The binder covered a surface of a bacterial ferredoxin made up of several strands, the neighbouring loops and short stretches of helix. Nonpolar side chains lay across this surface, interspersed with charged and polar ones.

Target sequence: MRVAEVSEIRPGTSKLVVGPFDKPMALFNVNGQIFAINAVCPHRGGPLAAGTLTGSVVGCPWHGWTFDVTTGQPDHPGGHSVAAYDVKVEGGVVYVGWLTR

The binder was an antibody Fv with a heavy chain (HC) and a light chain (LC), each numbered sequentially along the sequence shown. Residues without a chain label belong to the target.

Starting design: VH: QVQLVQSGAEVKKPGSSVKVSCEASGVTSSEYTFSWVRQAPGQGLEWMGGIALSLGTANYAQKFQGRVTITADGLTSTVYMELSRLRSEDTAVYFCARGLGGEESAATFFFIWGQGTMVTVSA VL: DIQMTQSPSSLSASVGDRVTITCRASQSISQRLNWYQQKPGKAPSLLIFSISYSFSGVPSRFSGSGSGTDFTLTISSLQPEDFATYYCQQFYDDYSTFGQGTKVEIK

Here is the predicted structure of the unmutated complex.
């Protein structure tokens, strides 16, 4: 599913999009590569697309829970994960799929 | 691609009630919230209340507490707003809007809006 | 209720101008501030969420900034299609209010 152009997402930044099956997704540019996770923090529903991205780790702006955007896994053992989605970049266009890594 | 389709315009008498529907195309996700926002002719936007689908609970603006009821039917992906004891100042366009949210907030940022429903209250 | 005050209430500007619209909250609202554009006869559309984050498809000339109680929407180079009314919105503590709106007219 086409959701954005790469030029809309500078390295170290994020974008909120709606992906397949009407899922809210947060896109992140990590060193030129685009990753996609569910946009809704599993803690209390905070918007991960408005989180602080440090390397590949995003912090939820509401309560500071952290997730690796490349995998959807929590930054530390025992934390909750978020769904990660397949991303394809072709001709400067970002496409997202449903499948998780 | 998701659209919010609202029910048609209504003309009502003072003291009556109106119920406006908002149907989401193909939506089954509980990750979203829905709100109702109205706009009187020539006026700004006014949030009336919202419902968090994950909790099934609604929050209302103080101004409308006791007059507004917001409900959702998950089987039909339809959200409703009912406003009672109508007055002429309730004449407005009523929008439904879908936002991102979870357990902590029924009103967030609204990235999909219905087309609006004109409700006219006149004697 | 948290009051949201926008300034100015209206303005006229030329294509290419930098336009600044401000919004002040009656108390601190953290990062829970959004901006919307509404064209005549249409539903509003989301421009900016959480102070400074652009929604998908929003032109890069739109940017948001601010903190605490004072927030700004900036249009870096005004275009003819930017004729609209702009609203800020807070959503602190599960309740929401909008600013009164700022009408932008293209000269």

Every structure was computed, and every statement about binding was inferred from those predictions without any measurement. Each candidate was made from the best design so far and compared with it.

The first candidate carried HC Tyr32Phe. This CDR-H1 tyrosine lay against Asp22 and Pro24 and hydrogen bonded to the Asp22 backbone. The edit was predicted to weaken binding greatly and was dropped. No reliable complex emerged, but since phenylalanine differs only in lacking the hydroxyl, the lost hydrogen bond was a plausible cause.

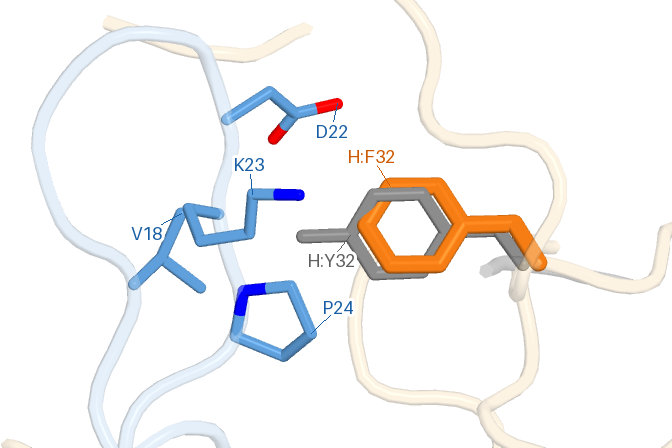
HC Tyr32Phe near Val18, Asp22, Lys23 and Pro24, with the old side chain in gray, the new one in orange and target residues in blue. Throughout, dashed lines are the polar contacts of just the one model drawn; only those that persist from model to model count as bonds in the text.

The next candidate combined HC Leu100Phe/LC Tyr53His. The leucine, in CDR-H3, sat among Leu16, Pro24, Ala39, Val40 and Pro47, while the CDR-L2 tyrosine rested on Ala49 and Ala50. Together the edits were predicted to strengthen binding, and both were kept. HC Phe100 met the same residues, LC His53 retained only Ala50, and LC Phe91 gained contact with Trp62. The larger ring may have filled the nonpolar patch better, although this pair could not separate the two effects.

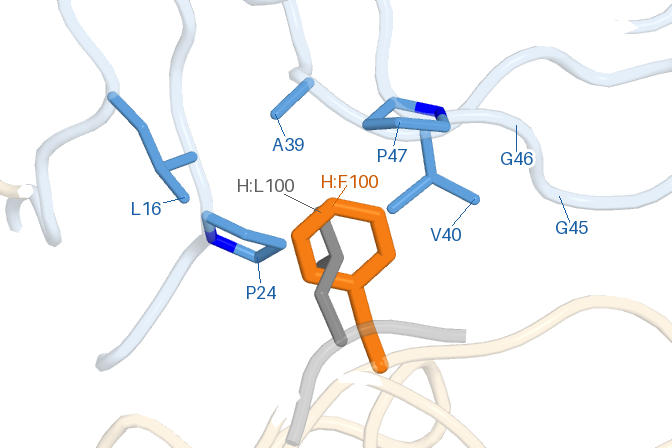
HC Leu100Phe among Leu16, Pro24, Ala39, Val40 and Pro47.

HC Arg98Phe/Phe111Leu changed two CDR-H3 residues: an arginine that formed a salt bridge with Asp22 and a phenylalanine that leaned on Val18. Binding was predicted to weaken sharply, and neither edit was retained. HC Phe98 only grazed Asp22, HC Leu111 scarcely reached Leu16 and Pro24, and HC Tyr32 lost its packing against Asp22. Removing a charge partner and shrinking a nonpolar contact could each have contributed.

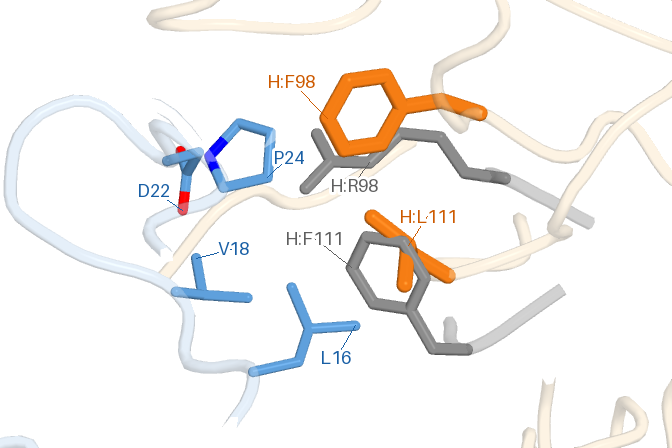
HC Arg98Phe/Phe111Leu with Leu16, Val18, Asp22 and Pro24.

LC Ser56Thr added a methyl group to a CDR-L2 residue that brushed Val3, Lys15 and Leu16. Predicted binding was essentially unchanged, so serine stayed. The threonine packed against Lys15, and HC Thr28 and the HC Ser29 backbone formed hydrogen bonds to Asp22, but these additions brought no evident benefit.

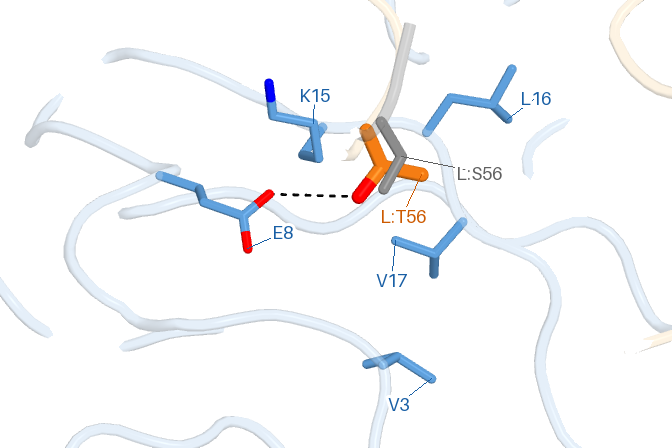
LC Ser56Thr near Val3, Glu8, Lys15, Leu16 and Val17.

In HC Arg98Phe/LC Phe49Thr, the arginine paired with Asp22 was replaced along with a framework phenylalanine covering Leu16, Ala49 and Ala50. This combination was predicted to weaken binding severely and was discarded. The complex could not be modelled with confidence. Threonine offers much less nonpolar surface than phenylalanine, but the simultaneous loss of the arginine left its share of the effect unknown.

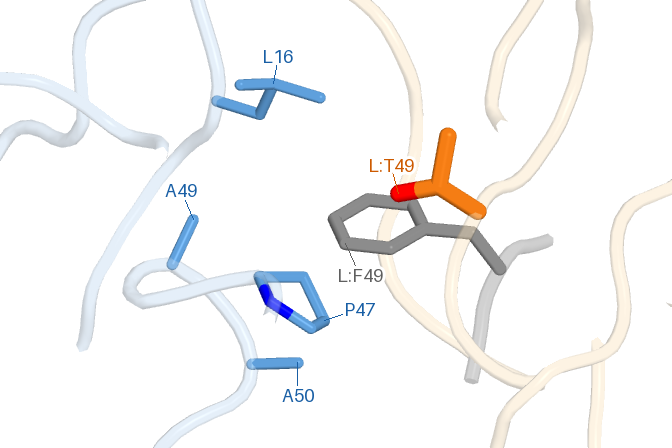
LC Phe49Thr beside Leu16, Pro47, Ala49 and Ala50.

Another candidate carried HC Glu31Trp/Phe100Val. The CDR-H1 glutamate made a salt bridge with Lys23, hydrogen bonded to Asn38 and touched Pro24 and Val40; the phenylalanine spanned the patch from Leu16 to Pro47. The pair was predicted to weaken binding and was set aside. HC Trp31 kept the nonpolar contacts but lost the polar ones, and HC Val100 reached only Val40. Either the missing carboxylate or the poorly covered patch could account for the result.

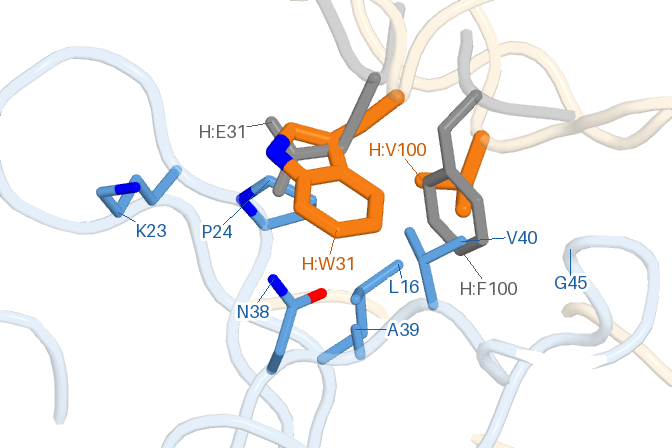
HC Glu31Trp/Phe100Val with Leu16, Lys23, Pro24, Asn38 and Val40.

HC Phe109Leu/Phe111Tyr altered two CDR-H3 rings, the first lying on Leu16 and Pro47 and the second on Val18. These edits were predicted to strengthen binding and joined the best design so far. HC Leu109 made only glancing contact, whereas HC Tyr111 covered Pro24 as well as Val18. Nearby, the HC Gly26 backbone hydrogen bonded to Asp22, HC Val27 met Phe21, and HC Arg98 now bonded to the Asp22 backbone, although HC Tyr32 no longer packed on that residue. The gain may have come from this resettling around Asp22, with neither edit separately creditable.

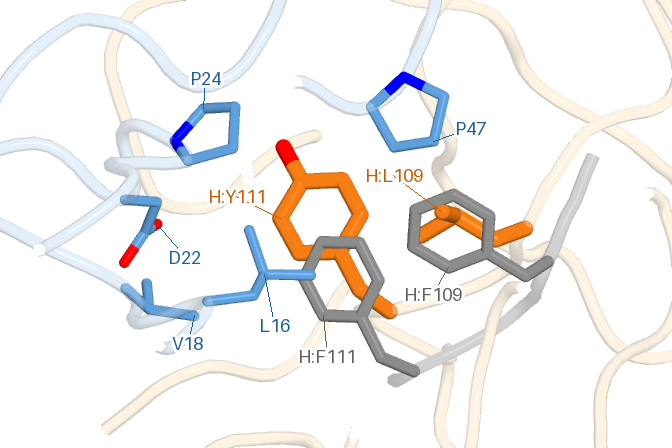
HC Phe109Leu/Phe111Tyr with Leu16, Val18, Asp22, Pro24 and Pro47.

HC Glu31Val/Tyr111Lys followed. At this stage the glutamate bonded to Asn38 and touched Val40, and the tyrosine lay over Val18 and Pro24. The candidate was predicted to weaken binding markedly and went no further. Its placement on the target was too uncertain to interpret. Valine cannot supply a side-chain hydrogen bond, and lysine brings charge to a nonpolar spot, so both edits were plausible causes.

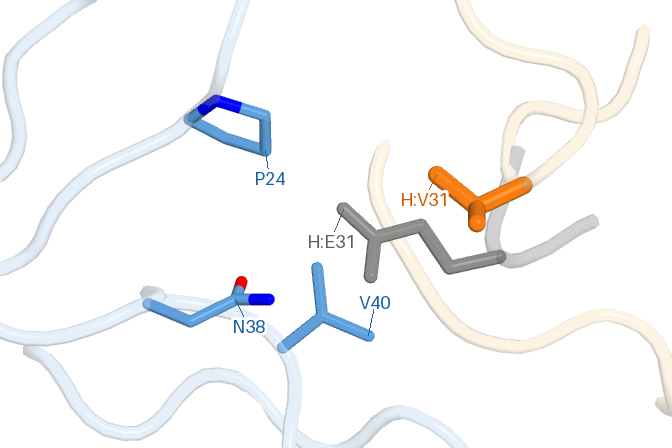
HC Glu31Val near Pro24, Asn38 and Val40.

HC Arg98Glu reversed the charge of the residue hydrogen bonded to the Asp22 backbone. The reversal was predicted to weaken binding, and arginine remained. HC Glu98 lay close to the negative charge of Asp22, and the HC Gly26 bond disappeared. Repulsion probably outweighed new hydrogen bonds from HC Gly101 to Gly45 and from HC Tyr111 to the Asp22 backbone.

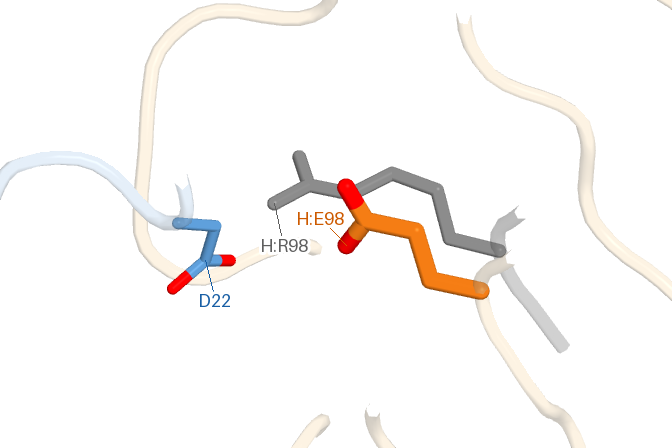
HC Arg98Glu beside Asp22.

LC Phe55His exchanged the CDR-L2 ring resting on Leu16 and Val18 for a smaller, polar one. Binding was predicted to weaken, so the edit was not adopted. The histidine hydrogen bonded to the Leu16 backbone, LC Ser56 packed against Lys15, and the LC Gly57 backbone bonded to Glu8. These contacts apparently failed to repay the lost nonpolar packing.

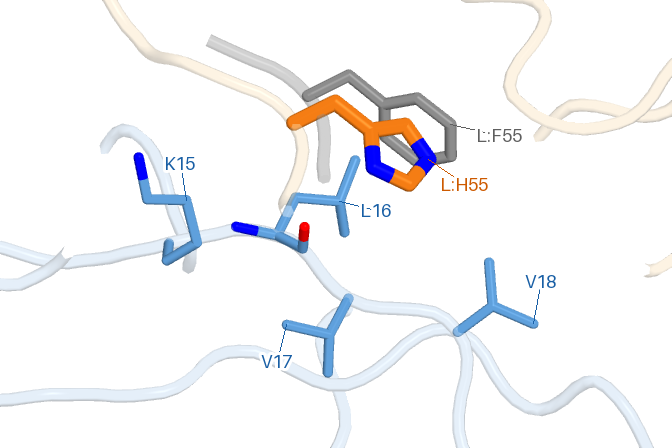
LC Phe55His near Lys15, Leu16, Val17 and Val18.

HC Gly26Asn placed a side chain on the CDR-H1 residue whose backbone bonded to Asp22. It was predicted to leave binding much as before, and glycine was retained. The asparagine merely skimmed Phe21, and both the backbone bond and the HC Val27 contact with Phe21 vanished, suggesting that neither was essential.

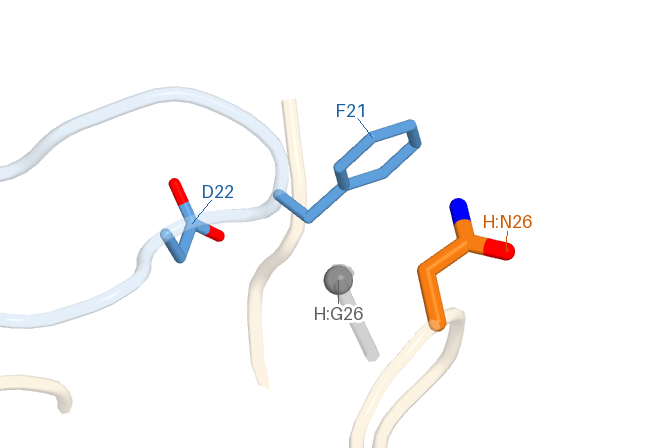
HC Gly26Asn beside Phe21 and Asp22.

HC Phe100Leu restored the original residue where phenylalanine now contacted Leu16, Pro24, Val40 and Pro47. The reversion was predicted to weaken binding and was rejected. In this setting leucine no longer reached Leu16, and the HC Gly26 bond was lost. As a single edit, it supported the inference that this patch suited the larger ring, in agreement with the earlier leucine and valine variants.

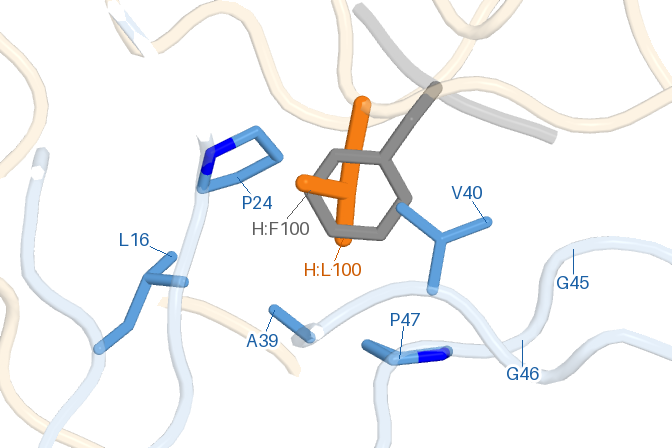
HC Phe100Leu among Leu16, Pro24, Ala39, Val40 and Pro47.

HC Gly101Lys replaced a CDR-H3 glycine in light contact with Arg44 and Gly45. This edit was predicted to weaken binding, and the best design so far stood. Lysine made only marginal contact with Val40, Arg44 and Gly45, while HC Gly26, HC Val27 and HC Glu31 lost their contacts with Asp22, Phe21 and Val40, respectively. A long, positive side chain near Arg44 may have displaced the binder.

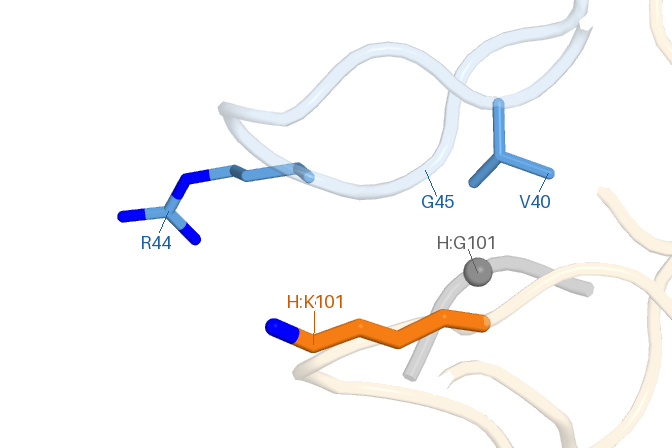
HC Gly101Lys near Val40, Arg44 and Gly45.

HC Thr108Ser removed a methyl group from a CDR-H3 residue with no persistent target contact. The edit was predicted to strengthen binding and was carried forward. Serine also stayed clear of the target, so direct contact did not explain the gain. However, the HC Gly101 backbone now hydrogen bonded to the Gly45 backbone and to Trp62, and HC Tyr111 bonded to the Asp22 backbone. The unbranched residue may have let the loop settle more favorably.

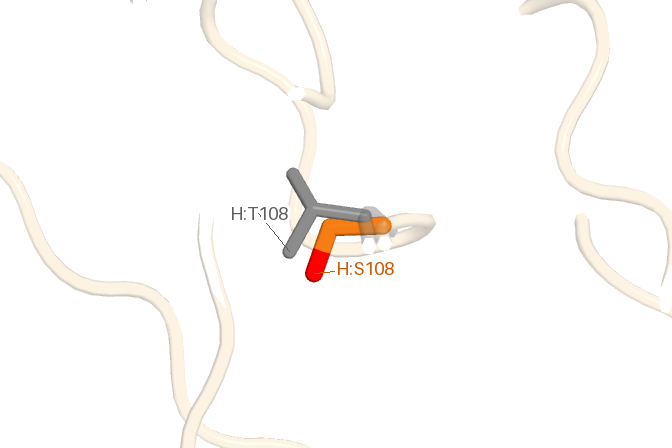
HC Thr108Ser, with no target residue close enough to be drawn.

LC Phe55Trp enlarged the ring lying against Leu16 and Val18. Binding was predicted to weaken drastically, and phenylalanine was kept. No dependable structure was obtained. The indole may have been too bulky; taken with the histidine result, this suggested a site sensitive to both size and polarity.

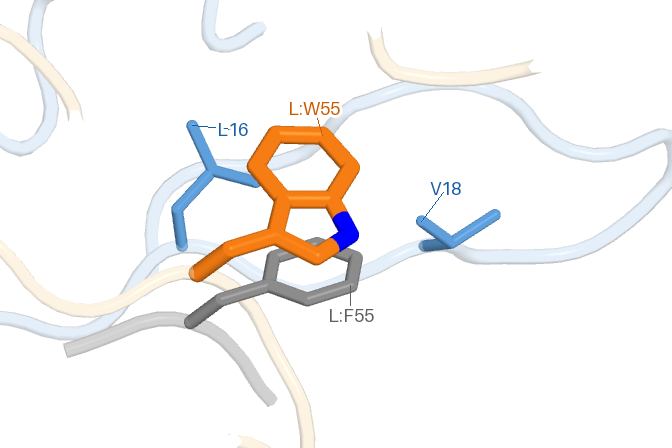
LC Phe55Trp beside Leu16 and Val18.

The best design overall carried HC Leu100Phe/Thr108Ser/Phe109Leu/Phe111Tyr and LC Tyr53His. It was predicted to bind much more strongly than the starting design, with a confidently modelled interface.

Final design: VH: QVQLVQSGAEVKKPGSSVKVSCEASGVTSSEYTFSWVRQAPGQGLEWMGGIALSLGTANYAQKFQGRVTITADGLTSTVYMELSRLRSEDTAVYFCARGFGGEESAASLFYIWGQGTMVTVSA VL: DIQMTQSPSSLSASVGDRVTITCRASQSISQRLNWYQQKPGKAPSLLIFSISHSFSGVPSRFSGSGSGTDFTLTISSLQPEDFATYYCQQFYDDYSTFGQGTKVEIK

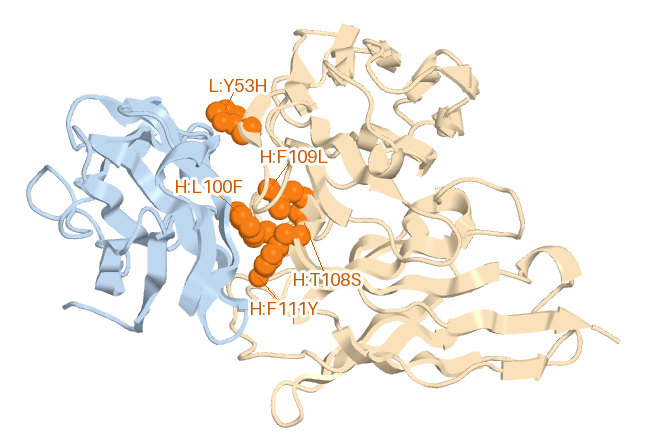
The final complex, with the target in pale blue, the binder in pale orange and side chains differing from the start as orange spheres.

The predictions favored aromatic cover over the target's nonpolar surface: phenylalanine at HC 100 across Leu16, Pro24, Ala39, Val40 and Pro47, and phenylalanine at LC 55 on Leu16 and Val18. Tyrosine at HC 111 and phenylalanine at LC 49 extended this cover, although both were tested only in paired edits. Among polar residues, the predictions favored tyrosine at HC 32 and arginine at HC 98 near Asp22 and, less certainly, glutamate at HC 31 facing Lys23 and Asn38. Within CDR-H3, glycine at HC 101 and serine at HC 108 were preferred, probably because they let the backbone approach Gly45 and Trp62. The predictions disfavored negative charge beside Asp22, lysine beside Arg44, smaller side chains at HC 100, and a polar or oversized ring at LC 55.